# Mutating a nanobody against NADH-quinone oxidoreductase subunit E

The surface this nanobody covers on bacterial NADH-quinone oxidoreductase subunit E has two main parts: a helix carrying acidic and polar side chains, and a largely hydrophobic stretch where another helix runs into a loop.

Target sequence: MQRQRPDLPSADKRWKLVNATMRRNGYAEHALIEALHSVQDAFGYLDEEAMTFVADSLDLPLSKVYGVATFYHLFALKPKGRHACVVCTGTACYIKGAGALIEGIEQRFGVAPGETTADKALSVMSARCVGACGLAPAVVLDGTVIGKLGTEQLVARLEQEIAE

Starting nanobody: QVQLQESGGGLVQAGGSLRLSCAASGRDISLDVMGWYRQAPGKERELVATIASSGRTKYADSVRGRFTIARDNAKNTVYLQMNSLNPEDTAVYYCNAARFDFRTGTGYEYWGQGTQVTVSS

Computed backbone of the complex, before any changes:
């Protein structure tokens, strides 16, 4: 009884990296922790769509995937802020100025990667993508990839999203 | 009964090195996610490093490049090599063993009693 594995959720190459991790581990139950590490490295936290993809790929109940995700202290689930900004710190993005984006966010909002503003409006995280997206430096704001923004443009965009 | 015993802490000058050990008894840790955590005075306990049964490691940003976690399953022991220590590394360091059991849907978690590391300037 061999069921068909799911298609990648989108053309985003981070899904290919997550799938490759599961493939190297034979799509077996024991691949789950490694797969979740790959998700967190690529996306910055354990996104619900990504956990669903892993569950389907490994033929596991989503409840067991959540059980693992919530049990181990090393995993981060959806951040507390109403808006989430994930700054890519992979090699290509870092060369093209991801550090300046992080500094600008910290200067304006008072938070570093891994932190959430006191009013819970914004959470900031970092992720290590492979830099193949062609949009460096890139951020992911509430699931939407935004690239080639300067620091001032990013800060202005975040101010707009936090307001409404 | 499961016991995790840390050793190797002490007083060291800034720039120095220490190697912490965590010897486990009463449980084979080869399938566990092992970790080191620390708690400085007035602060919450924070993750320092973890090592999965596969050997995959994760480090806090504050220690990356200076600390190395390793496991020796034959000796049922986990190590934390700490180099280039600075006063901000002063804390009680705790060993942790954890494993999620898919069969029962529950997790097992054990903590050591801690070992003091003090870094003088």
């Amino acid at each position: 009884m061999q069921r068909q594995r799911p298609d990648l959720p989108s053309a985003d190459k981070r899904w290919k990296l997550v799938n490759a991790t599961m493939r190297r581990n034979g799509y077996a139950e024991h691949a789950l922790i490694e797969a979740l590490h790959s998700v967190q490295d690529a996306f910055g936290y354990l996104d619900e769509e990504a956990m669903t993809f892993v569950a389907d790929s490994l033929d596991l109940p989503l409840s067991k995937v959540y059980g693992v995700a919530t049990f181990y202290h090393l995993f981060a689930l959806k951040p507390k802020g109403r808006h989430a900004c994930v700054v890519c710190t992979g090699t290509a993005c870092y060369i093209k100025g991801a550090g300046a984006l992080i500094e600008g966010i910290e200067q304006r909002f008072g938070v570093a990667p891994g932190e959430t503003t006191a009013d819970k409006a914004l959470s900031v995280m970092s992720a290590r993508c492979v830099g193949a997206c062609g949009l460096a430096p890139a951020v992911v704001l509430d699931g939407t990839v935004i690239g080639k923004l300067g620091t001032e443009q990013l800060v202005a965009r975040l101010e707009q999203e936090i307001a409404e | 009964q499961v016991q995790l015993q840390e050793s190797g802490g002490g007083l060291v000058q800034a720039g120095g090195s220490l190697r912490l050990s965590c010897a486990a008894s009463g449980r084979d840790i080869s399938l566990d996610v092992m970790g080191w955590y620390r708690q400085a005075p007035g602060k919450e306990r924070e993750l320092v490093a973890t090592i999965a049964s596969s050997g995959r490691t994760k480090y806090a940003d504050s220690v990356r490049g200076r600390f190395t976690i390793a496991r020796d399953n034959a000796k049922n022991t986990v190590y934390l090599q700490m180099n280039s220590l600075n006063p901000e590394d002063t804390a009680v360091y705790y060993c942790n063993a954890a494993r999620f059991d898919f069969r029962t849907g529950t997790g097992y978690e054990y903590w050591g009693q801690g070992t003091q590391v003090t870094v003088s300037s």

Residues are numbered sequentially along each chain. Every structure and binding effect here is computed, not measured.

At the start, the binder's CDR2 meets target E34, H37 and D41. Its CDR3 lies over target V68, F71 and Y72, while framework residues touch target H73 and L74. Each step mutates the current lead, initially this starting design.

## Step 1: S54->D and G107->P

Together, S54->D and G107->P make predicted binding much weaker. Binder S54, in CDR2, hydrogen-bonds to target E34, while G107, in CDR3, only grazes target F71. The variant has no reliable docked position. Aspartate might repel E34 and proline might distort the loop, but their effects can't be separated.

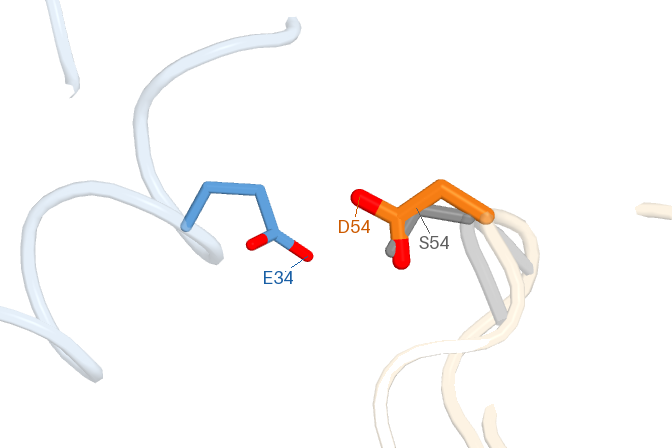
S54->D near target E34, overlaid on the lead's pose, with the old side chain gray, the new one orange and target residues blue. These views use one predicted model apiece and draw its polar contacts as dashes; a bond that most other predictions lack is treated as absent in the text.

## Step 2: F100->Y, G107->T and Y108->I

As far as predicted binding goes, F100->Y with G107->T and Y108->I is highly detrimental. Binder F100 sits against target G67, V68, F71 and Y72, with a backbone hydrogen bond to Y72. The other two CDR3 positions just brush F71. No convincing complex emerges, and any of the three could be responsible.

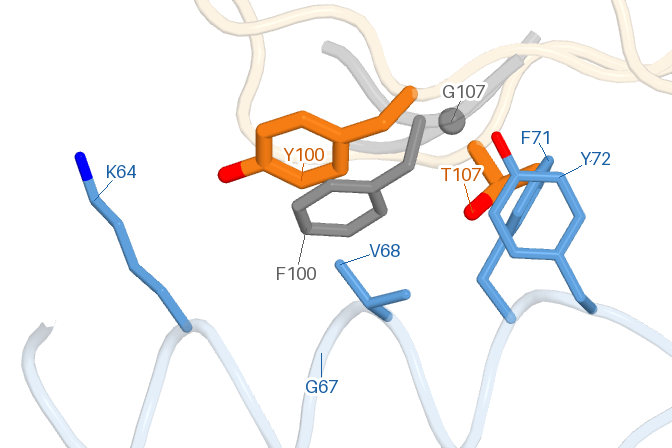
F100->Y and G107->T overlaid on the lead's pose, with target V68, F71 and Y72.

## Step 3: A98->G, Y108->I and E109->D

The thing to know about A98->G, Y108->I and E109->D is that together they greatly weaken the modelled interaction. Binder A98 rests on target F71 and Y72, and E109 hydrogen-bonds to target H73. Shortening both could put those partners out of reach, though the variant's placement is too uncertain to tell.

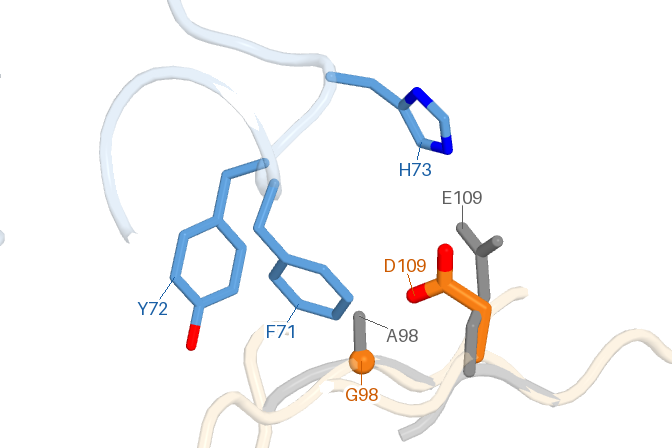
A98->G and E109->D overlaid on the lead's pose, with target F71, Y72 and H73.

## Step 4: R56->G, R99->N and F100->L

The combination of R56->G, R99->N and F100->L appears very detrimental to predicted binding. Binder R56, in CDR2, forms salt bridges with target E34 and D41, whereas R99 hardly reaches F71 and Y72. Removing those bridges and F100's aromatic ring may undermine both parts of the site, and the model finds no dependable fit.

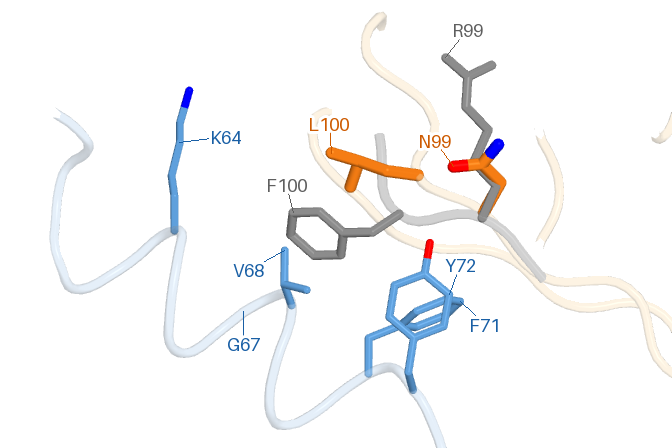
F100->L and R99->N overlaid on the lead's pose, with target V68, F71 and Y72.

## Step 5: V33->Y and S54->R

Our calculations indicate that V33->Y with S54->R disfavors complex formation. Binder V33, in CDR1, leans on target Y72, and S54 bonds to target E34. Both replacements are much larger and may crowd the interface, but without a trustworthy pose that remains a guess.

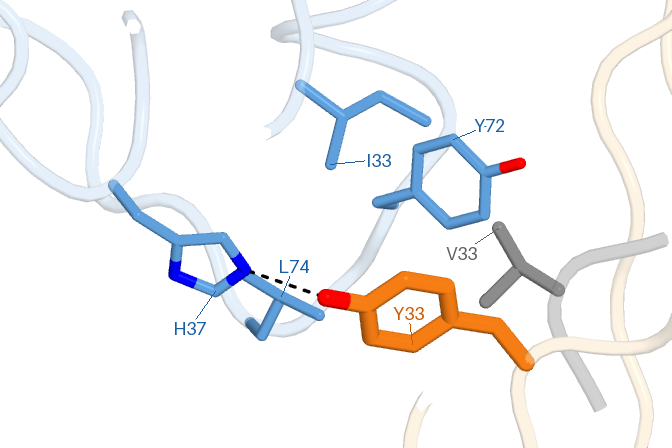
V33->Y with target I33, H37, Y72 and L74.

## Step 6: Y108->N

The binder with Y108->N is a stronger predicted hit than the current lead. Tyrosine and asparagine both make only glancing contact with target F71, so the contacts don't explain the gain. N108 carries forward into the new lead.

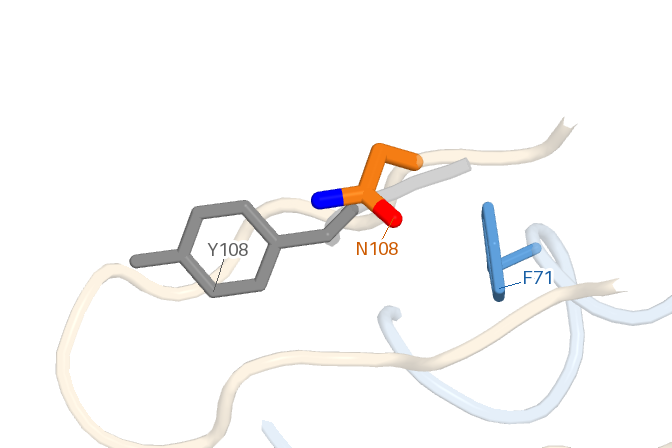
Y108->N beside target F71.

## Step 7: K58->R, F102->Y and G107->P

K58->R, F102->Y and G107->P together make binding far weaker in the model. Binder K58, in CDR2, lies against target L74, and F102, in CDR3, against target L32 and V68. The variant can't be placed with confidence. It shares G107->P with step 1, which raises suspicion without isolating a cause.

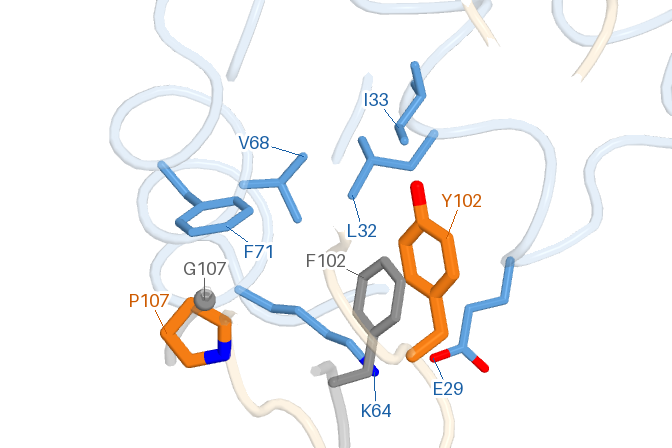
F102->Y and G107->P with target L32, V68 and F71.

## Step 8: G107->K

For predicted binding, G107->K is severely detrimental. Binder G107 scarcely meets target F71, yet this one mutation leaves no credible docked arrangement. Glycine may permit a backbone shape or tight fit that CDR3 needs, which would also suit the results with proline and threonine.

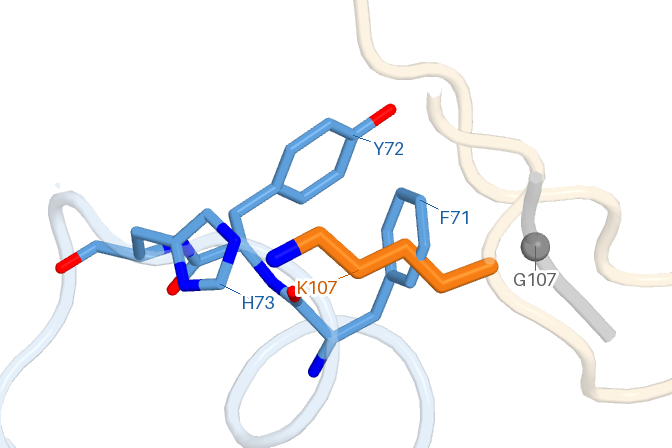
G107->K overlaid on the lead's pose, with target F71, Y72 and H73.

## Step 9: F102->W

What matters about F102->W is that it weakens the predicted interaction. The binder's phenylalanine nestles against target L32 and V68, while tryptophan contacts E29, L60 and K64 instead. The larger ring seems to fit that hydrophobic spot poorly and settles among more charged neighbors.

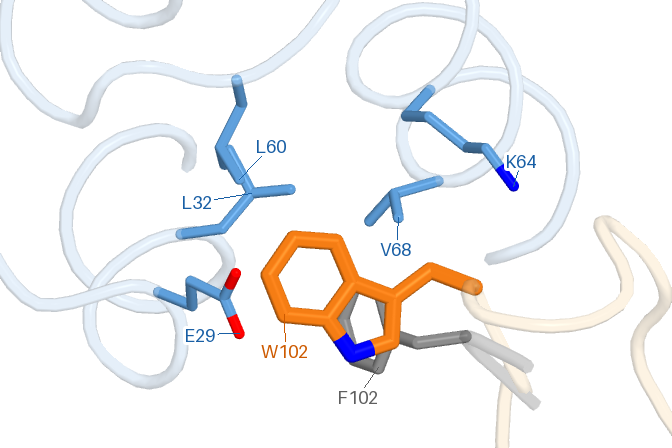
F102->W with target E29, L32, L60, K64 and V68.

## Step 10: F100->L, G107->R and N108->Y

The trio F100->L, G107->R and N108->Y looks highly detrimental to computed binding. It removes the binder's ring from target F71 and Y72, replaces the CDR3 glycine and undoes step 6. No reliable complex results. Losing the glycine might be enough, so this says little about leucine itself.

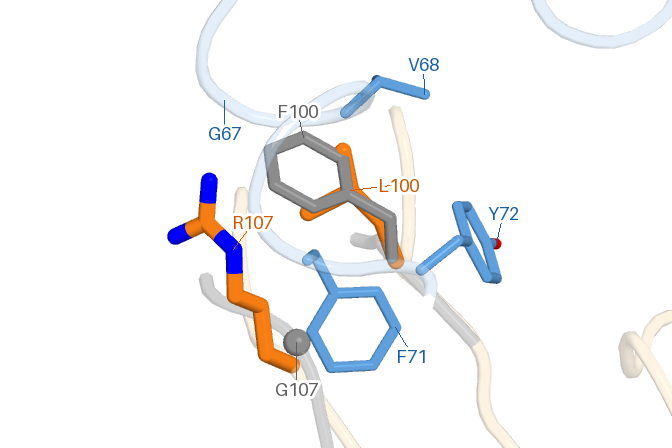
F100->L and G107->R overlaid on the lead's pose, with target V68, F71 and Y72.

## Step 11: R56->G

The calculations indicate that R56->G disfavors complex formation. Binder R56 lies along target E34 and H37 and pairs with E34 and D41, despite the nearby positive charge of target R24. Glycine only skims E34. Binder K58 leaves target L74 and picks up a salt bridge with D41, apparently too little to make up for the missing side chain.

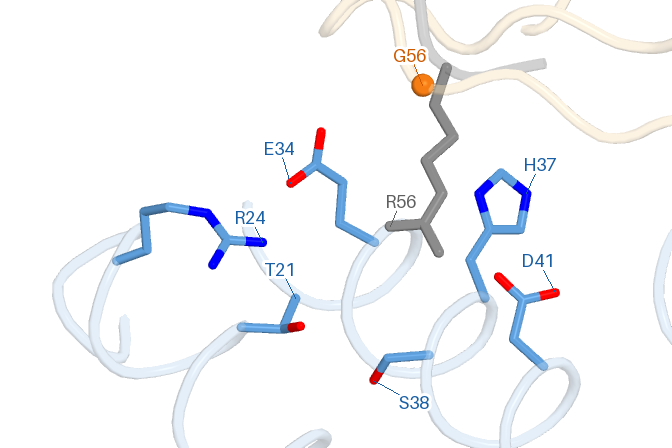
R56->G with target R24, E34, H37 and D41.

## Step 12: V33->I, A52->L and F100->W

With V33->I, A52->L and F100->W, the binder is a stronger predicted hit than the current lead. Binder I33 keeps target Y72 and adds L74. In CDR2, A52 has no lasting contact, but L52 reaches target I33 and H37. W100 preserves all of phenylalanine's partners and the backbone hydrogen bond.

Nearby, binder R56 trades its packing against target E34 for hydrogen bonds to H37, S38 and the E34 backbone, and K58 loosens from L74. Fuller hydrophobic packing plausibly helps, though no single mutation can take the credit. All three carry forward.

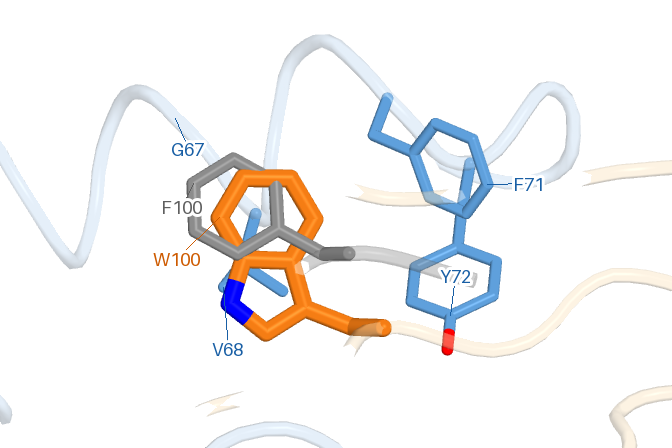
F100->W with target G67, V68, F71 and Y72.

## Step 13: K58->R and T104->S

K58->R with T104->S makes predicted binding stronger. Binder K58 only brushes target H37, Q40 and L74, whereas arginine settles against H37 and Q40 and forms a salt bridge with D41. Position 104, in CDR3, has no persistent contact either way. Arginine's broad, charged tip is the likelier explanation, although the two aren't tested apart. Both join the lead.

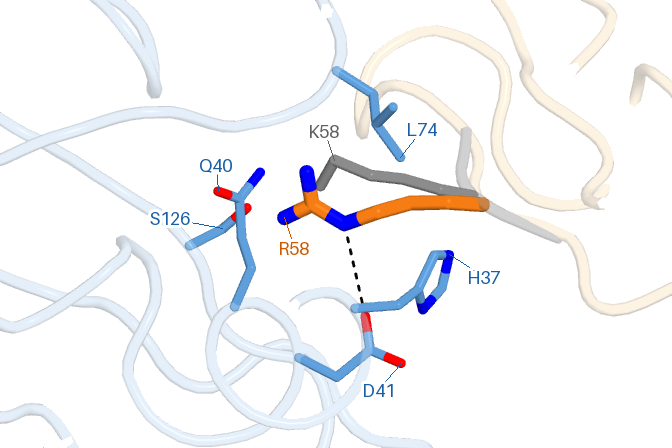
K58->R with target H37, Q40, D41 and L74.

## Step 14: R56->I

As far as predicted binding goes, R56->I is about neutral. The binder gives up this arginine's salt bridges and hydrogen bonds, and isoleucine simply rests on target E34. Elsewhere, binder R64 gains contact with target R128, and F102 exchanges target V68 for I33.

Isoleucine may supply packing that glycine can't, and binder R58 may already satisfy D41, though the lead has changed since the glycine test. R56 stays.

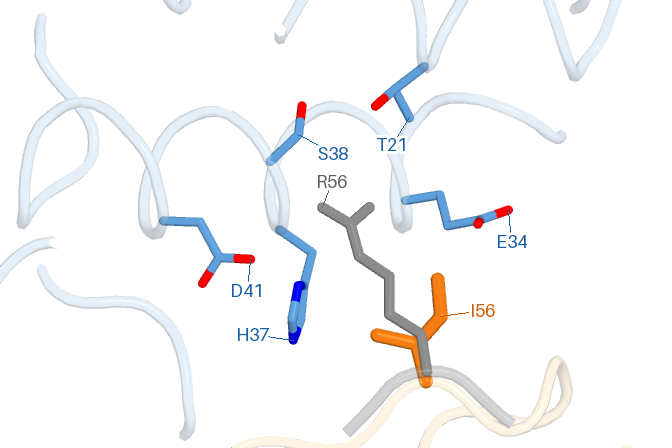
R56->I with target E34, H37, S38 and D41.

## Step 15: F102->K

The thing to know about F102->K is that it weakens the modelled interaction. Binder F102 contacts target E29, L32 and V68, while lysine merely grazes E29. Binder E109 gains contact with target F71, but a flexible, charged chain seems a poor substitute for a ring on this hydrophobic spot.

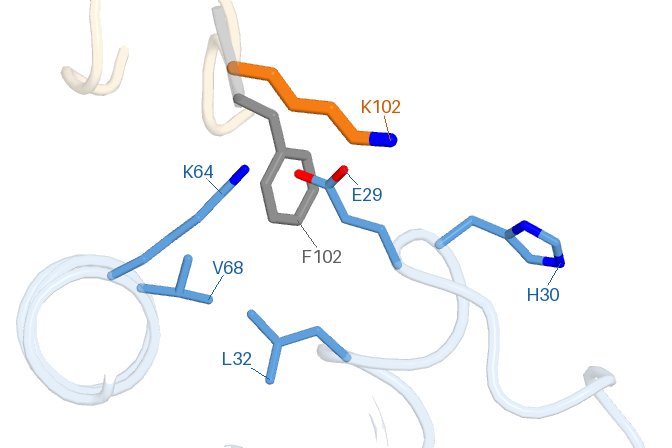
F102->K with target E29, L32, K64 and V68.

## The final design

The best design overall comes from step 13 and carries V33->I, A52->L, K58->R, F100->W, T104->S and Y108->N. It is predicted to bind far better than the start, with moderate confidence in the modelled interface.

Final nanobody: QVQLQESGGGLVQAGGSLRLSCAASGRDISLDIMGWYRQAPGKERELVATILSSGRTRYADSVRGRFTIARDNAKNTVYLQMNSLNPEDTAVYYCNAARWDFRSGTGNEYWGQGTQVTVSS

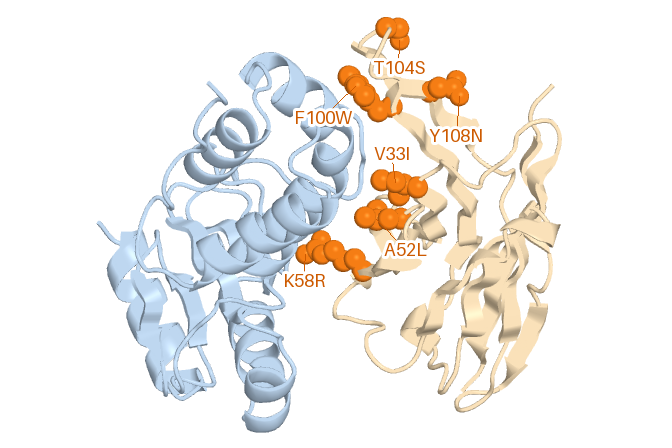
The final complex, with the target pale blue, the binder pale orange and side chains that differ from the start as orange spheres.

## What this target wants

The predictions favor nonpolar cover for target V68, F71, Y72 and L74: a large aromatic at binder position 100, supported by A98, I33 and framework L47. Binder Y37, E109 and W111 surround target H73. Position 102 favors phenylalanine against target L32 and V68, over bulkier tryptophan or charged lysine.

Along the acidic helix, the favored binder has L52 against target I33 and H37, S54 hydrogen-bonding to E34, and R58 pairing with D41. Position 56 seems to need a substantial side chain, though not necessarily a charge: arginine and isoleucine fare similarly, while glycine loses ground.

Within CDR3, the predictions favor asparagine over tyrosine at 108 and argue against replacing G107. Every variant lacking that glycine fares far worse, even though it hardly touches the target.